# Reading a nanobody interface with a YokE-like PH domain protein

The target is a YokE-like PH domain-containing protein from Actinomycetes, possibly just one domain of it: MGVPGIPPYEVFATDTTLLCFDGRVLEVFGFNDTHRYHVRQEPRLEFDSGRRPRMSIVTGRDYRHTFSYDPHRLDGLRALADLLARSRPEPPSL

The starting nanobody (VHH) is: EVQLLESGGGEVQPGGSLRLSCAASGFTVGNYASSWYRQAPGKQREWVSTIFSSGSIEYAESVKGRFTISRDNAKNTLYLQMSSLRAEDTAVYYCAAVARDEETGRYGWYWGQGTLVTVKP

Computed backbone of the complex, before any changes:
Amino acid sequence: MGVPGIPPYEVFATDTTLLCFDGRVLEVFGFNDTHRYHVRQEPRLEFDSGRRPRMSIVTGRDYRHTFSYDPHRLDGLRALADLLARSRPEPPSL
Amino acid sequence: EVQLLESGGGEVQPGGSLRLSCAASGFTVGNYASSWYRQAPGKQREWVSTIFSSGSIEYAESVKGRFTISRDNAKNTLYLQMSSLRAEDTAVYYCAAVARDEETGRYGWYWGQGTLVTVKP
Repeated sequence: MGVPGIPPYEVFATDTTLLCFDGRVLEVFGFNDTHRYHVRQEPRLEFDSGRRPRMSIVTGRDYRHTFSYDPHRLDGLRALADLLARSRPEPPSL
Repeated sequence: EVQLLESGGGEVQPGGSLRLSCAASGFTVGNYASSWYRQAPGKQREWVSTIFSSGSIEYAESVKGRFTISRDNAKNTLYLQMSSLRAEDTAVYYCAAVARDEETGRYGWYWGQGTLVTVKP
């Protein structure tokens, strides 16, 4: 759930890819697509800083959505990664 | 229905100024990022500036110091003040915003149809 009256955290990965997080839902707005992840899916960010910097949204065992990021934007993207980690729900009881 | 309608384009001499407006309807400007992009003939669409929901602002290097983005939440309108215009600024300028269409539920980037800015010699 988002917090009323507090704007979401927003950061570009590139000029045309915007990531938004309102405390409950992570959204990735690409030029032609939108991807959404609820915190219960426990989305994580992974970064590959080679010659073609790529980042991924990772959920579960098998899901990965990968796209480019600009290196000068990395600090903001890492801040989002930290925010997502702090927002994970308590694991369900057995 | 989400709509973005740009206005204020026209012809101007080098060094001149123009103010572009983007009137939004069907959503509240300022809940997410709002941006200006431009596309010159034969070129790819280029990001110009963004104002985030927080009020933070970013500019492309090519326009820093010459262009100012702003928004008026009471009028639901995004602005781009352009100064010190150059021939290289000639383009169709597009307003874009993240929004949710209240009728369809579609959520993502919405784009205006554009307004032409021509900087003539």

Numbering runs sequentially along each chain, with no antibody scheme. The site lies mostly on the target's strands, where hydrophobic F12, L18, C20 and F29 mix with polar E10, E27, T34 and R36. Target loops add P7, P8, D15, T16 and G30, and a helix supplies R73.

All structures and binding effects here are computed, so treat them as presumably reasonable guesses rather than measurements. Each variant is built on and compared with the baseline, meaning the best design so far.

## 1. R to L at position 100

What happens to predicted binding with R to L at position 100 is that it goes up. Neither side chain at this CDR3 position keeps a steady hold on the target, so contacts don't explain the gain. This variant becomes the baseline.

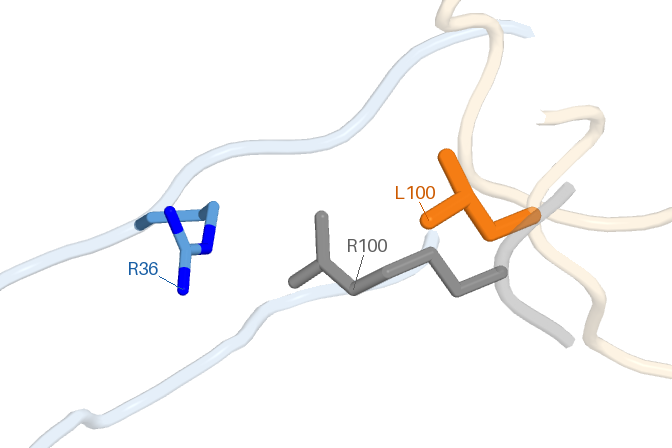
R to L at position 100, with the old side chain gray, the new one orange and target R36 blue. Throughout, dashed lines are the polar contacts of just the one model drawn; a bond that most other predictions lack is treated as absent in the text.

## 2. Y to F at position 107

The thing to know about Y to F at position 107 is that it leaves the modelled interaction about the same. In CDR3, phenylalanine still rests against target E27 and F29 and keeps the backbone hydrogen bond to target T34. The hydroxyl's hydrogen bond to E27 disappears, as does binder Y37's contact with target T16, apparently at little cost. The baseline keeps tyrosine.

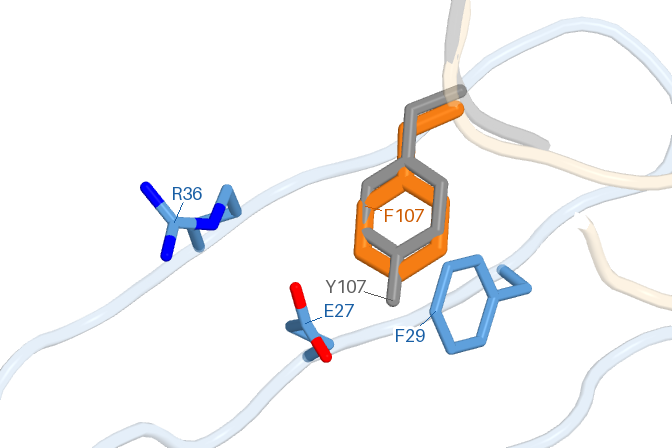
Y to F at position 107, with target E27, F29 and R36.

## 3. F to L at position 52

Were the binder to take on F to L at position 52, the expected result would be a large loss of binding. The CDR2 phenylalanine lies against target E10 and F12, whereas the leucine variant cannot be placed reliably. Hydrophobicity alone seems insufficient, and the flat ring probably matters. Binder F52 stays.

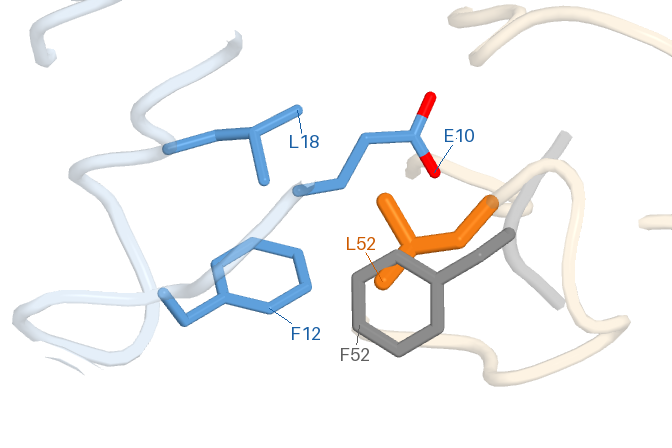
F to L at position 52, with target E10, F12 and L18.

## 4. G to S at position 108

With G to S at position 108, predicted binding goes down sharply. This CDR3 glycine only grazes target F29 and T34, and the serine variant has no dependable binding geometry. Such light contacts explain little, though the loop may need glycine's small size or backbone freedom. Glycine is retained.

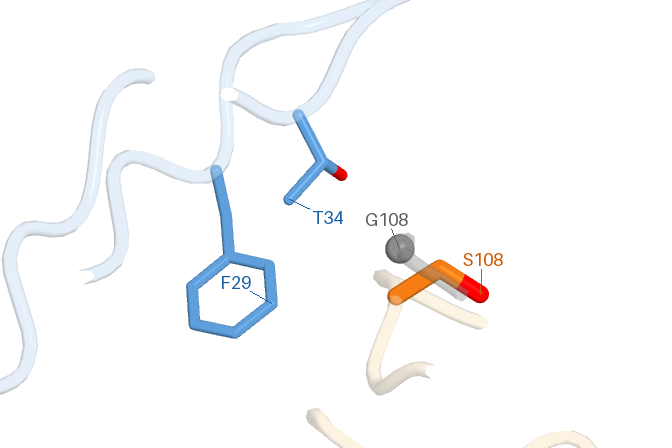
G to S at position 108, with target F29 and T34.

## 5. Y to R at position 107

The thing to know about Y to R at position 107 is that it strengthens the computed interaction. Tyrosine's hydrogen bond to target E27 becomes a salt bridge, while the contact with target F29 and the backbone bond to target T34 persist. The charge pairing plausibly outweighs repulsion from nearby target R36.

Elsewhere, binder Y32 settles against target E27, binder V98 takes over from W109 against target L18, and W109 gains a hydrogen bond to the target's T16 backbone. This is the new baseline.

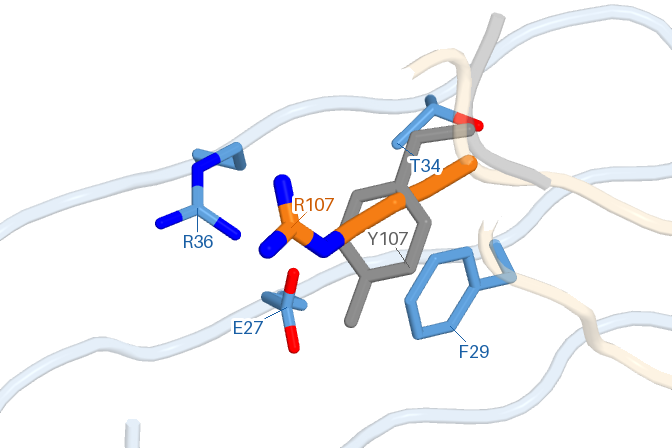
Y to R at position 107, with target E27, F29, T34 and R36.

## 6. V to I at position 29, S to T at 34, L to R at 100

Were the binder to take on these three substitutions, the result would be an improvement in predicted binding. Positions 29 and 34 in CDR1 and 100 in CDR3 make no lasting target contact before or after, and binder Y32 actually loses its hold on target C20 and E27. The contacts don't account for the gain, and no single substitution can be credited. All three carry forward, returning position 100 to arginine.

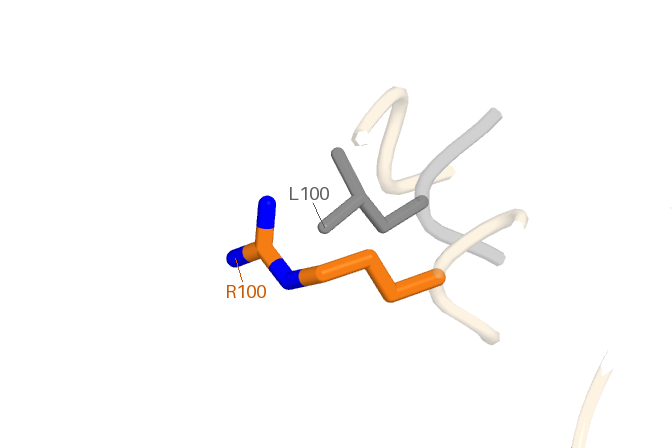
L to R at position 100, with no target residue near enough to draw.

## 7. F to L at position 52, S to L at 53, W to H at 109

What happens to modelled binding with this trio is that it drops steeply, leaving no trustworthy pose. In the baseline, binder F52 covers target E10 and F12, and its CDR2 neighbour S53 hydrogen bonds to E10 through backbone and side chain. W109 in CDR3 nestles against target F12, T16 and F29 and hydrogen bonds to the F29 backbone. Leucine at 52 is damaging alone, so the other substitutions can't be judged here. The baseline stands.

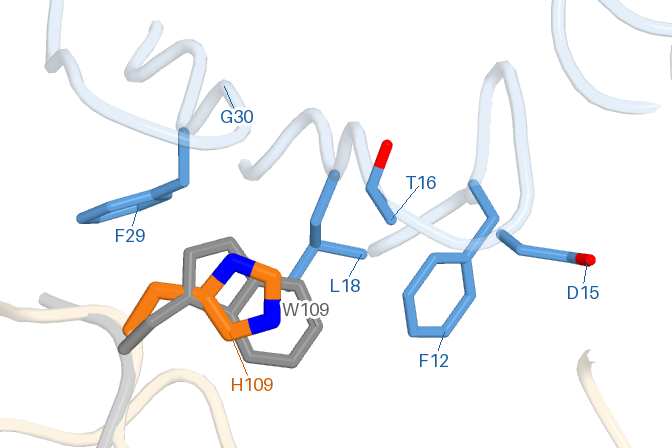
W to H at position 109, with target residues including F12, T16 and F29.

## 8. A to K at position 33, F to R at 52, S to Y at 54

This combination greatly weakens the predicted interaction. Beforehand, CDR1's A33 brushes target E10 and L18, while in CDR2, F52 meets target E10 and F12 and S54 touches target P7. Afterwards, no convincing arrangement emerges. Long, charged side chains may fit poorly near target F12 and L18 despite the acidic E10, but the effects can't be separated. None is kept.

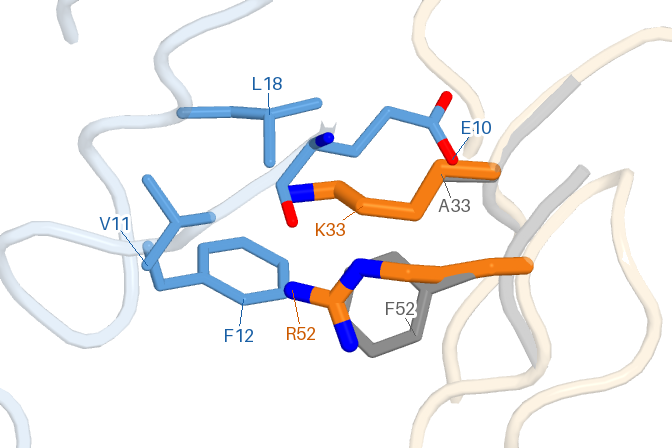
F to R at position 52 and A to K at 33, laid onto the earlier design's pose, with target E10, V11, F12 and L18.

## 9. W to M at position 109

Were the binder to take on W to M at position 109, it would be expected to bind far less well. Methionine only skims target F29 and G30, giving up tryptophan's broad packing and its bond to the F29 backbone. A flexible chain apparently cannot replace the indole, even with added packing between binder R107 and target E27. Tryptophan stays.

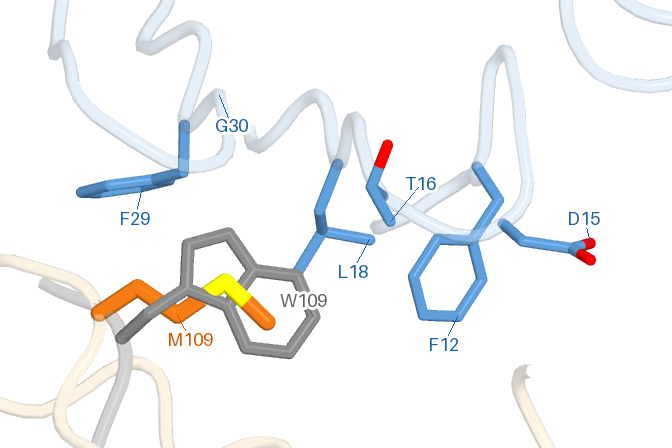
W to M at position 109, with target residues including F12, F29 and G30.

## 10. I to T at position 57, E to D at 58, W to F at 109

With these substitutions, computed binding goes down a long way. In CDR2, position 57 has no steady target contact either way, but 58 loses its salt bridge to target R73, probably because aspartate is shorter. Phenylalanine at 109 still meets target T16 and F29, yet misses F12 and lacks the ring NH for a hydrogen bond. Either loss could matter, and the baseline is unchanged.

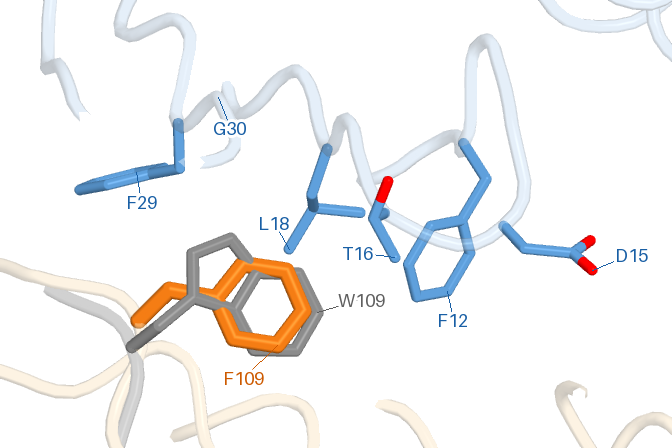
W to F at position 109, with target residues including F12, T16 and F29.

## 11. V to L at position 98

The thing to know about V to L at position 98 is that it severely weakens the modelled interaction. Both side chains reach from CDR3 to target L18 and F29. However, binder W109 loses its packing with target T16 and its bond to the F29 backbone, and framework Y37 stops leaning on target D15. The extra bulk seems to disturb the surrounding fit. Valine remains.

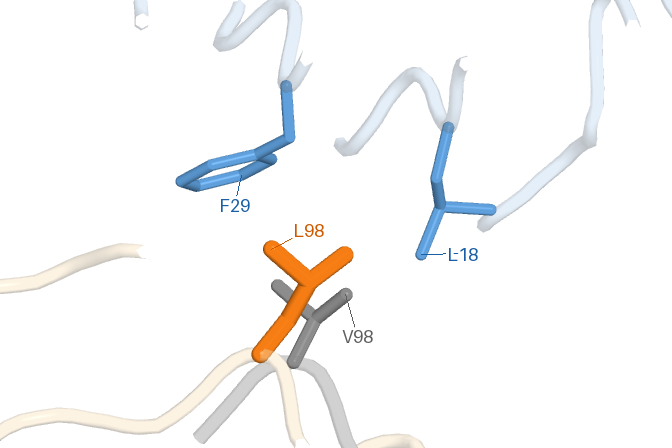
V to L at position 98, with target L18 and F29.

## 12. F to W at position 52

Were the binder to take on F to W at position 52, the predicted result would be a loss of binding, though milder than with leucine. Tryptophan retains target E10 and F12 and adds L18, while framework W111 reaches target T16. But binder S53 loses its hydrogen bonding to E10, and binder R107 switches its salt bridge from target E27 to E10. The larger ring probably gains packing at the expense of polar contacts. Phenylalanine stays.

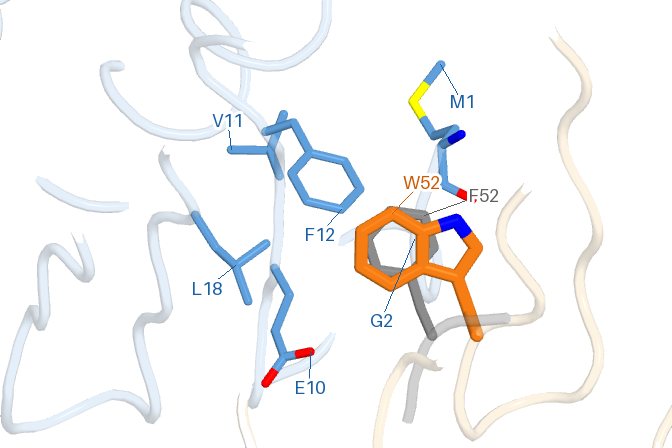
F to W at position 52, with target residues including E10, F12 and L18.

## 13. S to E at position 35

What happens to predicted binding with S to E at position 35 is that it falls heavily. The CDR1 serine lightly touches target F12, and the glutamate variant's placement is uncertain. A likely reason is the cost of burying a larger, charged group beside an aromatic ring. The baseline keeps serine.

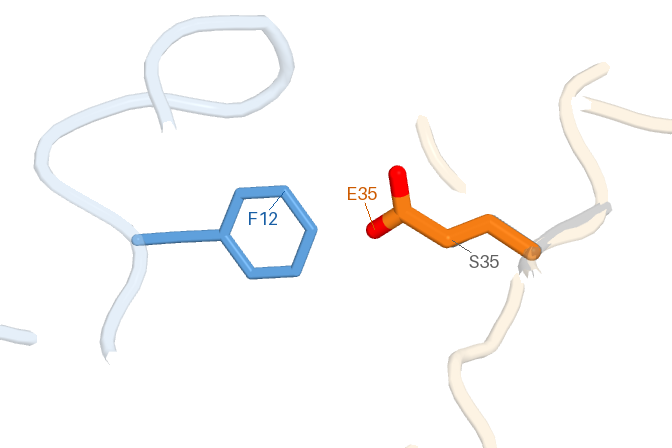
S to E at position 35, laid onto the earlier design's pose, with target F12.

## 14. S to R at position 54, R to I at 107, G to N at 108

Together, these substitutions make the computed interaction much weaker. Arginine at 54 hydrogen bonds to the backbone of target P7, and binder A33 gains a backbone bond to target E10. Isoleucine at 107 touches target M1 and F29 but forfeits the E27 salt bridge. Position 108 loses its faint contact with F29, and binder Y37 its packing with target D15. Earlier variants make 107 and 108 the suspects, though neither is isolated here. Nothing carries forward.

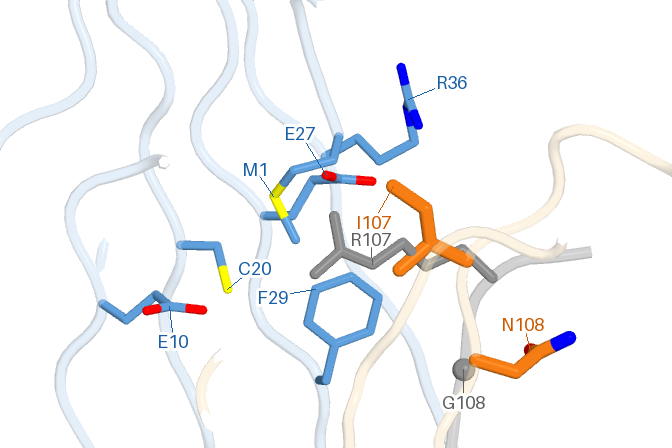
R to I at position 107 and G to N at 108, with target residues including M1, E27 and F29.

## 15. S to N at position 54

Were the binder to take on S to N at position 54, little change in binding would be expected. Asparagine sits against target P7 as serine does, suggesting room for either small polar residue. Binder R100 comes near the like-charged target R36 without an evident penalty. Serine stays in the baseline.

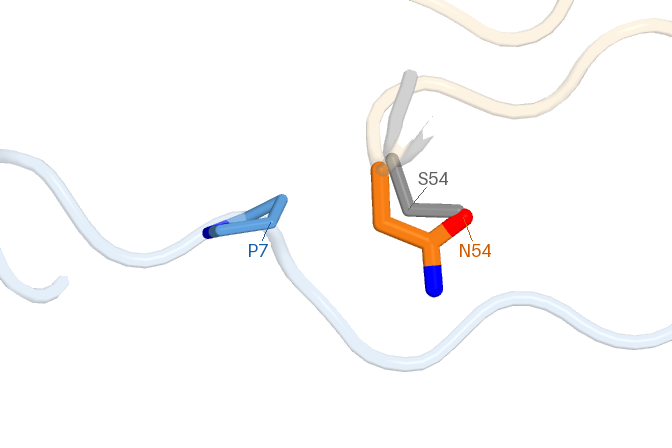
S to N at position 54, with target P7.

## 16. W to L at position 109

With W to L at position 109, modelled binding goes down steeply. Leucine makes only glancing contact with target T16 and G30, losing the packing with F12 and F29 and the bond to the F29 backbone. As with methionine, the missing breadth and NH of the indole are likely causes. Tryptophan is retained.

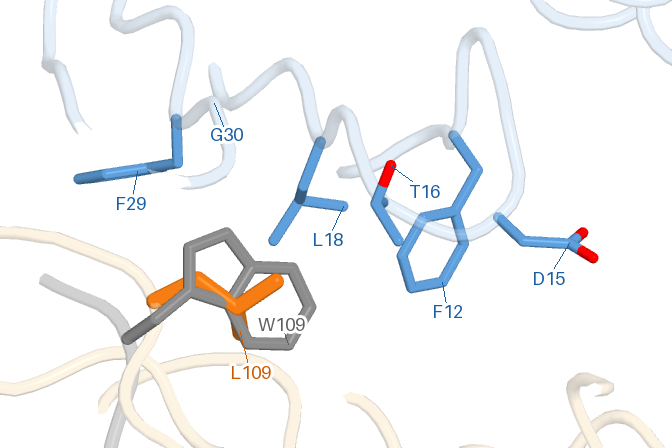
W to L at position 109, with target residues including F12, T16, F29 and G30.

## What this target wants from a binder

The best design is variant 6, predicted to bind far better than the start, with a confidently modelled interface. It carries V to I at position 29, S to T at 34 and Y to R at 107: EVQLLESGGGEVQPGGSLRLSCAASGFTIGNYATSWYRQAPGKQREWVSTIFSSGSIEYAESVKGRFTISRDNAKNTLYLQMSSLRAEDTAVYYCAAVARDEETGRRGWYWGQGTLVTVKP

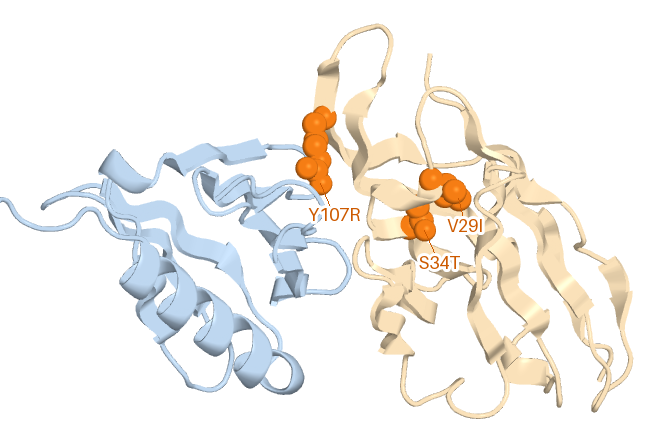
The whole final complex, with the target pale blue, the binder pale orange and side chains that differ from the start as orange spheres.

The predictions favor a closely fitted hydrophobic centre over target F12, L18 and F29. On the binder, that means tryptophan at 109, phenylalanine at 52 and compact valine at 98, with T50 also resting on target F12.

Around that centre, they favor polar partners. Arginine at 107 pairs with target E27, and binder S53 hydrogen bonds to target E10. Binder E58 reaches target R73, while framework Y37 and W47 hold target D15. Of these positions, only 107 is varied alone. Position 54 accepts serine or asparagine, and the gains involving 29, 34 and 100 remain unexplained by contacts.

The predictions argue against leucine or methionine at 109, leucine or tryptophan at 52, extra bulk at 98, glutamate at 35 and replacing glycine at 108. In the centre of this site, even a conservative substitution can be costly, so match shape as well as chemistry.